The nanobody covered a patch of its target, a recombinase family protein from Gammaproteobacteria, made up of one face of a helix, the loop leading into it and the neighbouring strands. All structures and binding outcomes described here were estimated by computation, and none was measured.

Target sequence: MNTRIYLRASTKDQDAERALVELNALNNSLELGKPIIYVEHYSGTKLERPELNKLLEEANQGDVLLVESVDRLSRLTQHDFNELKRRIQEKGLRLIVADLPTTHHLIQ

Starting nanobody: QLQLVESGGGLVQAGGSMRLSCAASRNIPLYLAGWHRQAPGKQRELVAKILATVTFYADSVKGRFTISRDNTKNTVYLQMNSLKVEDTAVYYCAALDVDTGQTYWGQGTQVTVSS

Residues are numbered sequentially along each chain, not by an antibody scheme, and belong to the nanobody unless assigned to the target. Each design was made from the best one so far, called the parent sequence, and compared with it.

## Design 1: F56E

F56 in CDR2 lay against target D13 in the loop. With glutamate in its place, predicted binding was reduced, and the nanobody could not be placed reliably. Trading an aromatic surface for a negative charge beside an aspartate probably cost packing and added repulsion.

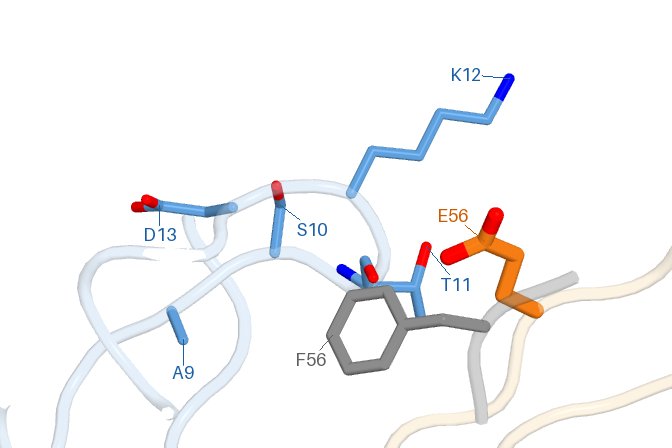
F56E near target T11, K12 and D13, with the old side chain gray, the new one orange and target residues blue. The close-ups each come from a single predicted structure, whose polar contacts are dashed; a bond that most other predictions lack is treated as absent in the text.

## Design 2: Y31L, L32E and V54M

In CDR1, Y31 touched target I36 and I37, and L32 touched target E17 and L20; V54 in CDR2 met target V39 and H41. Changing all three gave a design that scored far below the parent sequence, with no dependable binding geometry. Repulsion between E32 and target E17 was plausible, but the substitutions were not tested separately.

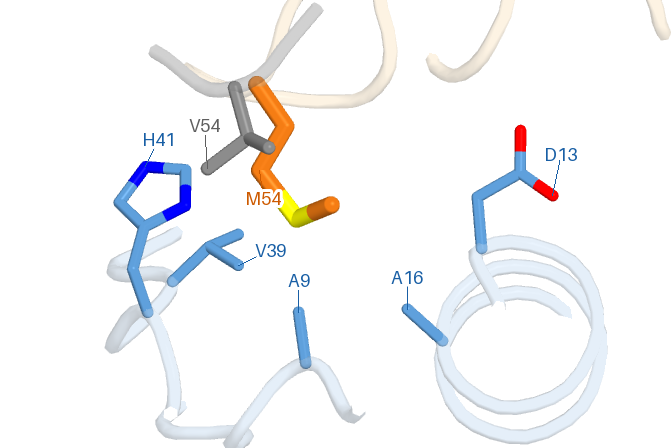
V54M with target D13, A16, V39 and H41.

## Design 3: G101R

Arginine replaced G101, a CDR3 residue that only grazed target N24 and N28. This was predicted to destabilize the complex. R101 reached target V21 and the nanobody shifted, gaining contacts with target K34 and P35. However, L32 and L96 left target L20, which V98 picked up, and K49 stopped packing against target E17. The gains apparently did not repay the losses.

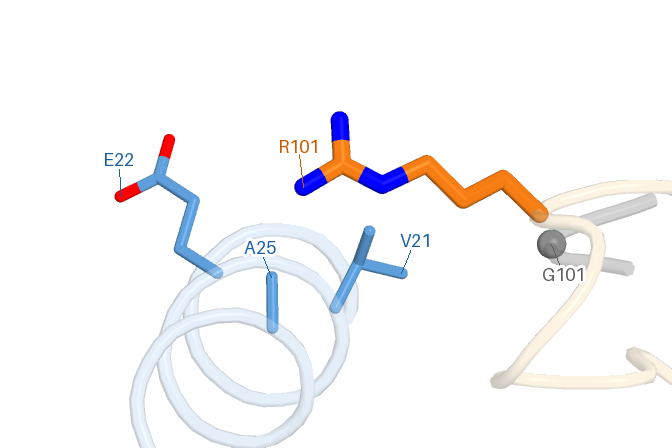
G101R near target V21, E22 and A25, with the old binder superimposed on the new pose.

## Design 4: L96M

L96 in CDR3, which rested on target L20 in the helix, became methionine. Predicted binding was sharply reduced, and no convincing arrangement of the complex emerged. A flexible, unbranched chain may have fitted less well, though the contacts did not explain so large a loss.

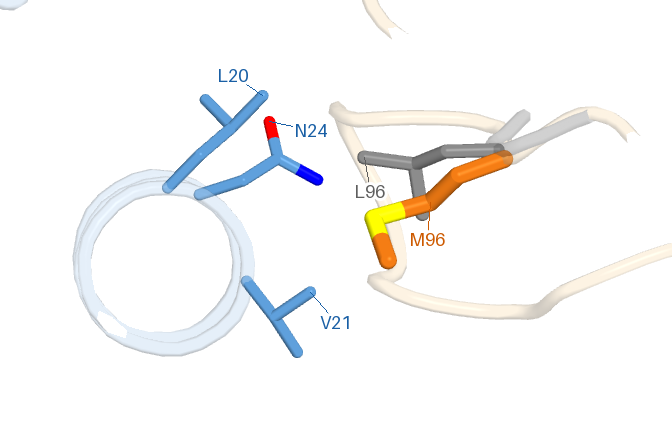
L96M superimposed on the earlier pose, beside target L20, V21 and N24.

## Design 5: L51T

Threonine took the place of L51, a CDR2 residue bridging the target's helix, at A16 and L20, and its strand, at V39. The design scored far below the parent sequence, and its position on the target was uncertain. Threonine was probably too short and polar for this hydrophobic recess.

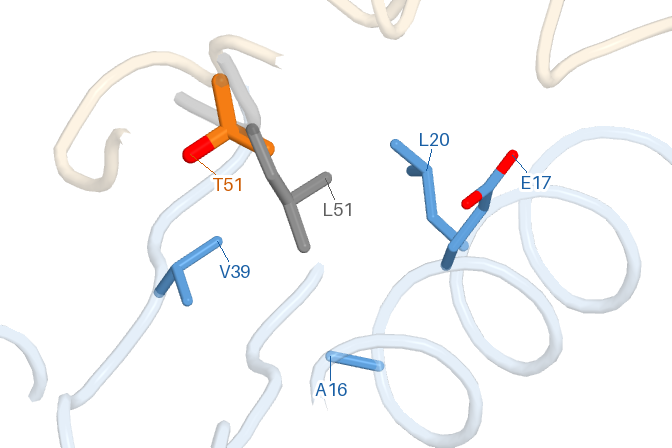
L51T superimposed on the earlier pose, among target A16, E17, L20 and V39.

## Design 6: Y31S, G101F and Q102R

Serine replaced Y31, which lay on target I36 and I37. In CDR3, phenylalanine replaced G101, at the fringe of target N24 and N28, and arginine replaced Q102, which had no lasting target contact. Together they were predicted to destabilize the complex severely. With no trustworthy model of the interface, the loss could not be traced to any one substitution.

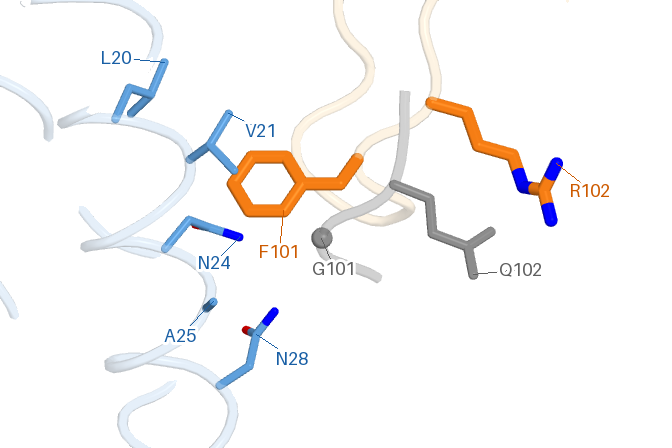
G101F and Q102R with target L20, V21, N24, A25 and N28.

## Design 7: D97P

D97 in CDR3 made only glancing contact with target N24. Proline here greatly reduced predicted binding and left the binding mode unresolved. Because proline restricts the backbone and removes its amide hydrogen, it may have distorted the loop that presented L96 and V98 to the target helix.

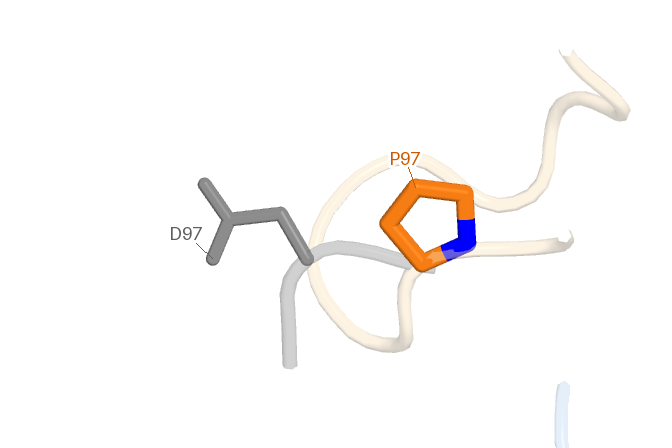
D97P, with no target residue near enough to be drawn.

## Design 8: D99S

Further along CDR3, serine replaced D99, which just brushed target N28. The design scored below the parent sequence and had no well-defined placement. So faint a contact offered little explanation, although the aspartate might have helped shape the loop.

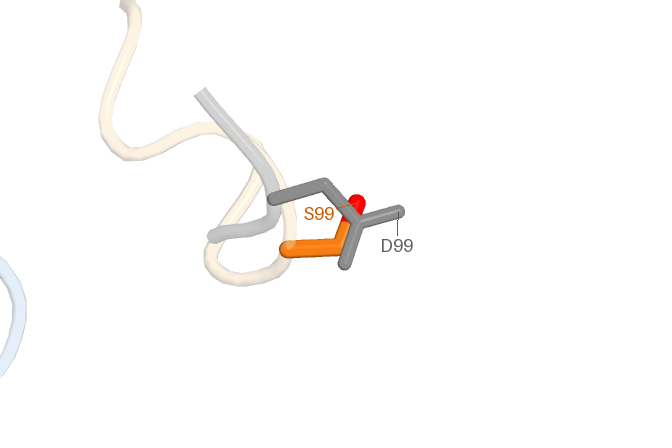
D99S, with no target residue within drawing range.

## Design 9: V54A

V54, lying against target V39 and H41, was trimmed to alanine. Predicted binding improved, and this became the parent sequence. A54 still touched target V39, while the nanobody shifted so that K49 hydrogen-bonded to the backbone of target S10 and D13, and A52 met target I37. Some packing against target A16, E17 and L20 was lost. The smaller side chain seemed to let CDR2 settle more favorably against the loop and strand.

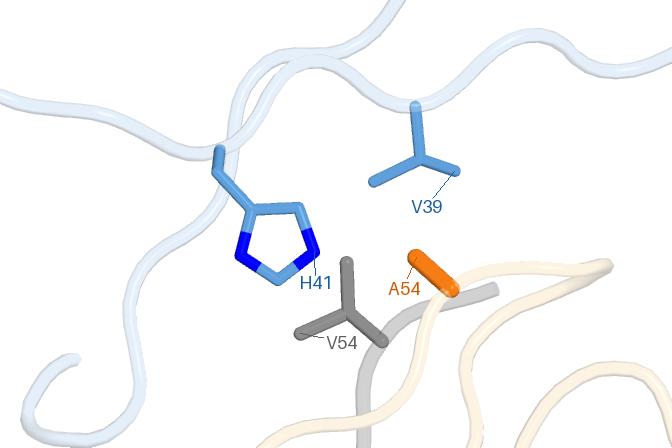
V54A beside target V39 and H41.

## Design 10: V98T

V98 in CDR3 now leaned on target L20 and made a backbone hydrogen bond to target N24. Threonine, similar in shape but polar, was predicted to destabilize the complex. T98 packed against target N24 and made backbone hydrogen bonds to target N24 and N28, but it left target L20, and D99 lost its hydrogen bond to target N24. This suggested that hydrophobic contact was worth more here than added polar bonding.

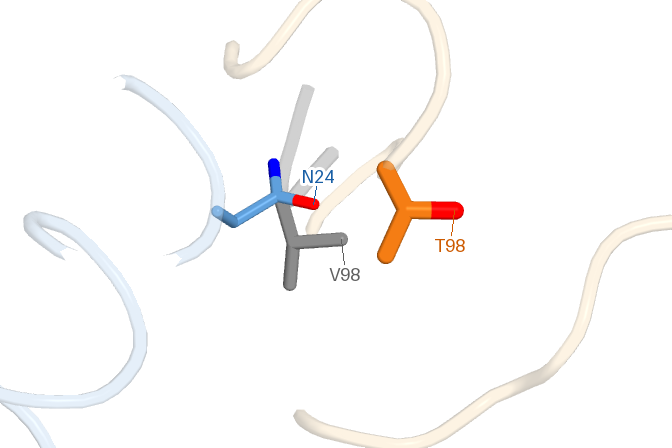
V98T beside target N24, with the old binder superimposed on the new pose.

## Design 11: L32A

L32, by now packed only against target E17, was shortened to alanine. The design scored above the parent sequence, and the substitution was carried forward. A32 scarcely reached target E17, but L96 now packed against that glutamate and L51 regained target A16. Removing bulk probably let these neighbours sit closer to the helix.

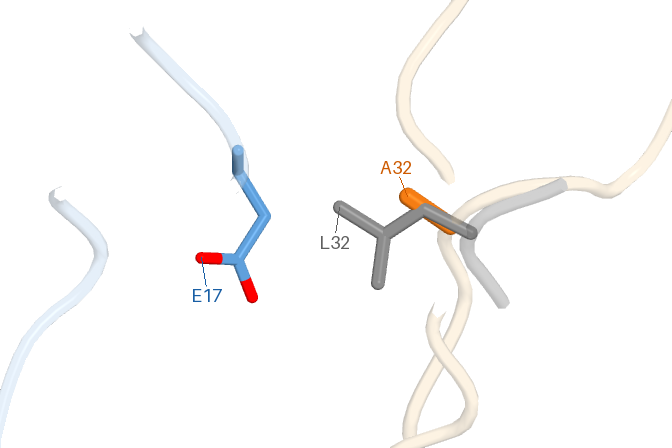
L32A beside target E17.

## Design 12: V98N

Asparagine was tried at V98, which still rested on target L20. Predicted binding was reduced. N98 only skimmed target L20, V21 and N24. As with threonine, a polar side chain gave up packing against the target leucine, which was the likely cost.

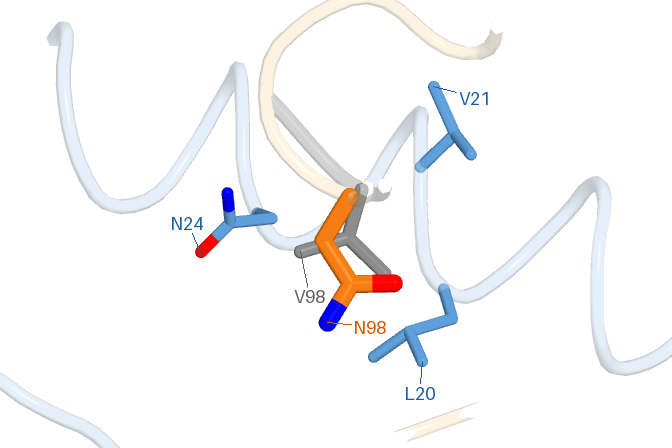
V98N with target L20, V21 and N24.

## Design 13: Y31E, A52V and T53H

Y31 in CDR1 and A52 in CDR2 both touched target I37, whereas T53 had no consistent partner on the target. The three substitutions together were predicted to stabilize the complex, and all entered the parent sequence. V52 spanned target I37 and V39, L51 added contact with target E17, and neither E31 nor H53 engaged the target steadily. Fuller coverage of the hydrophobic strand was one possible reason, but no design isolated the individual contributions.

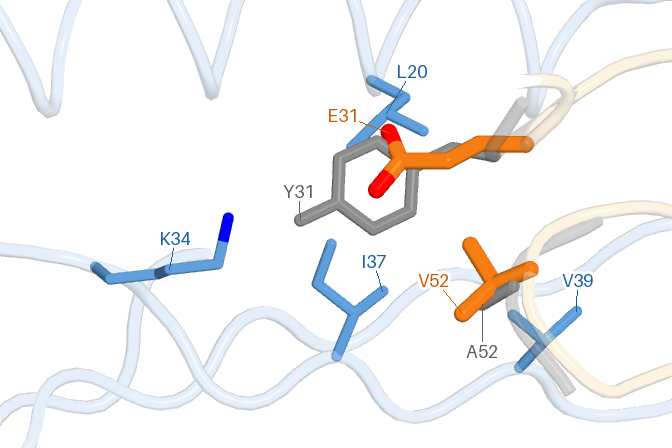
A52V and Y31E with target L20, K34, I37 and V39.

## Design 14: L51R, Y57M and L96F

L51 sat among target A16, E17 and V39, Y57 in CDR2 lightly touched target T11, and L96 lay on target E17 and V21. Replacing all three reduced predicted binding drastically and yielded no reliable complex. A long, charged arginine in the largely hydrophobic recess was a reasonable suspect, given the result with threonine, though the other substitutions could have contributed.

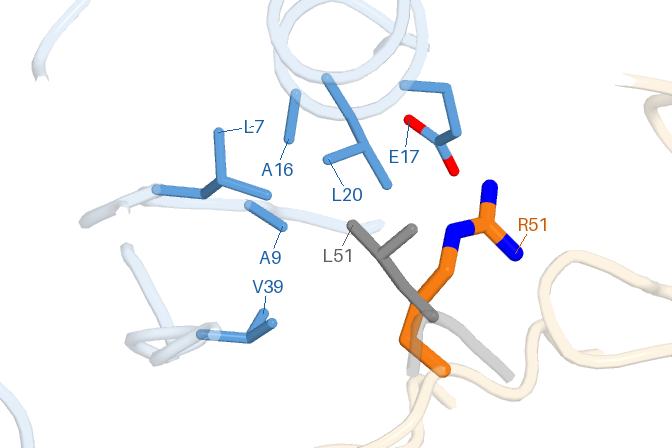
L51R superimposed on the earlier pose, among target L7, A16, E17, L20 and V39.

## Design 15: L96Y

L96, in contact with target E17 and V21, was changed to tyrosine. Predicted binding was essentially unchanged, and the parent sequence was kept. Y96 held the same partners. A backbone hydrogen bond from V98 to target N24 replaced the bond from D99, and K49 lost its packing against target E17. There appeared to be room for a ring, so the earlier loss with methionine, in a different parent sequence, was unlikely to reflect size alone.

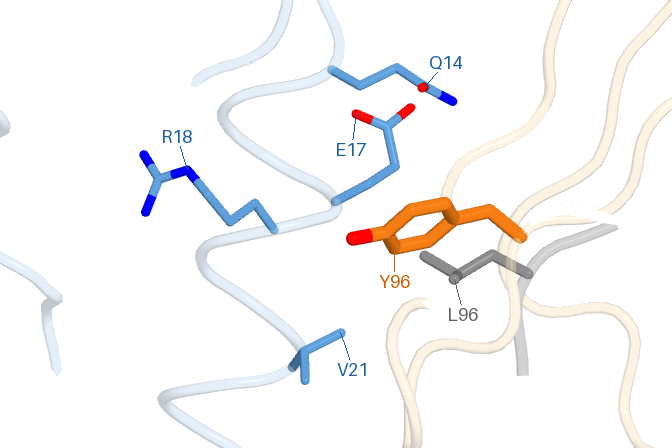
L96Y with target Q14, E17, R18 and V21.

## Design 16: L51W

Tryptophan replaced L51 between target A16, E17 and V39. This was predicted to destabilize the complex strongly, and the nanobody found no clear seat. The indole was probably too bulky for the recess, implying that fit mattered here as well as hydrophobicity.

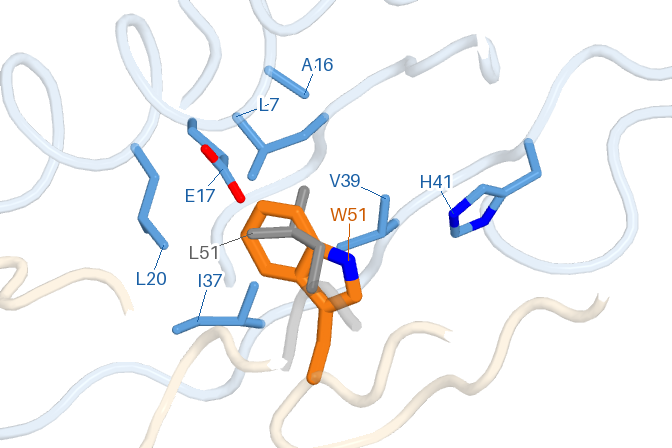
L51W among target L7, A16, E17, L20 and V39.

## Design 17: V52I

V52, lying across target I37 and V39, was lengthened to isoleucine. The design scored about level with the parent sequence, so valine stayed. I52 touched the same residues, and its extra carbon seemed neither to crowd them nor to add useful packing.

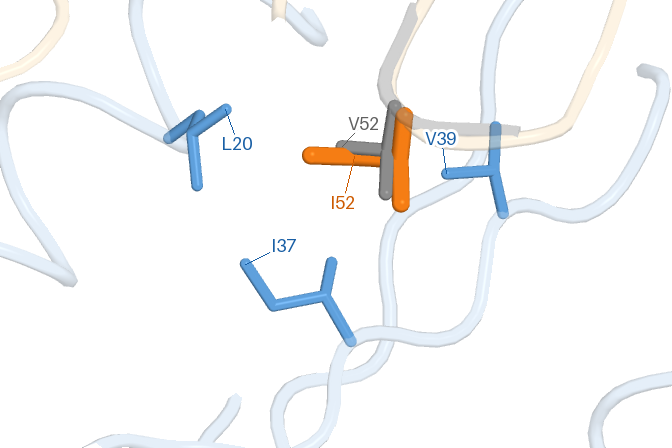
V52I with target L20, I37 and V39.

## The best design and what the predictions favored

Design 13 was the best of the series. It carried Y31E, L32A, A52V, T53H and V54A, scored far above the starting nanobody and had a confidently predicted interface.

Final nanobody: QLQLVESGGGLVQAGGSMRLSCAASRNIPLEAAGWHRQAPGKQRELVAKILVHATFYADSVKGRFTISRDNTKNTVYLQMNSLKVEDTAVYYCAALDVDTGQTYWGQGTQVTVSS

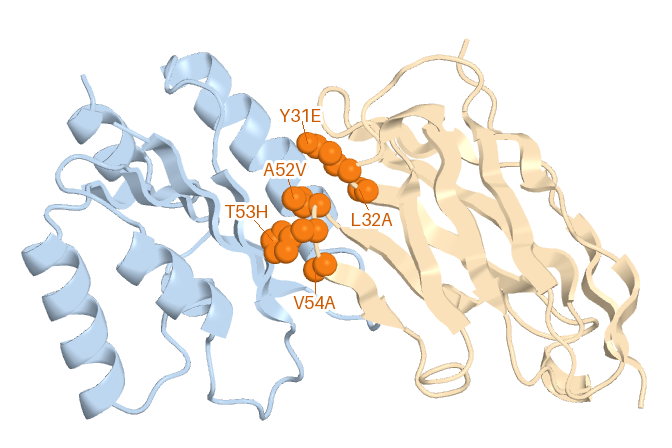
The whole final complex, with the target pale blue, the binder pale orange and side chains that differ from the start as orange spheres.

CDR2 carried much of the modelled interface. K49 formed a salt bridge with target E17 and hydrogen bonds to the backbone of target S10 and D13. L51 bridged helix and strand, V52 and A54 covered the strand, and T55 made a backbone hydrogen bond to target H41. F56 lay against target A9, S10, T11, V39 and H41, with framework L46 also touching target T11. CDR3 held the helix, with L96 on target E17 and V21, V98 on target L20, and D99 hydrogen-bonded to target N24.

For a binder to this surface, the predictions favored well-fitted hydrophobic side chains: leucine at 51, valine or isoleucine at 52, phenylalanine at 56, leucine or tyrosine at 96, and valine at 98. They preferred the smaller alanine at 32 and 54, favored keeping D99, and did not require tyrosine at 31. They argued against a small polar or very bulky residue at 51, an acid at 56, methionine at 96, proline at 97, polar side chains at 98 and arginine at 101.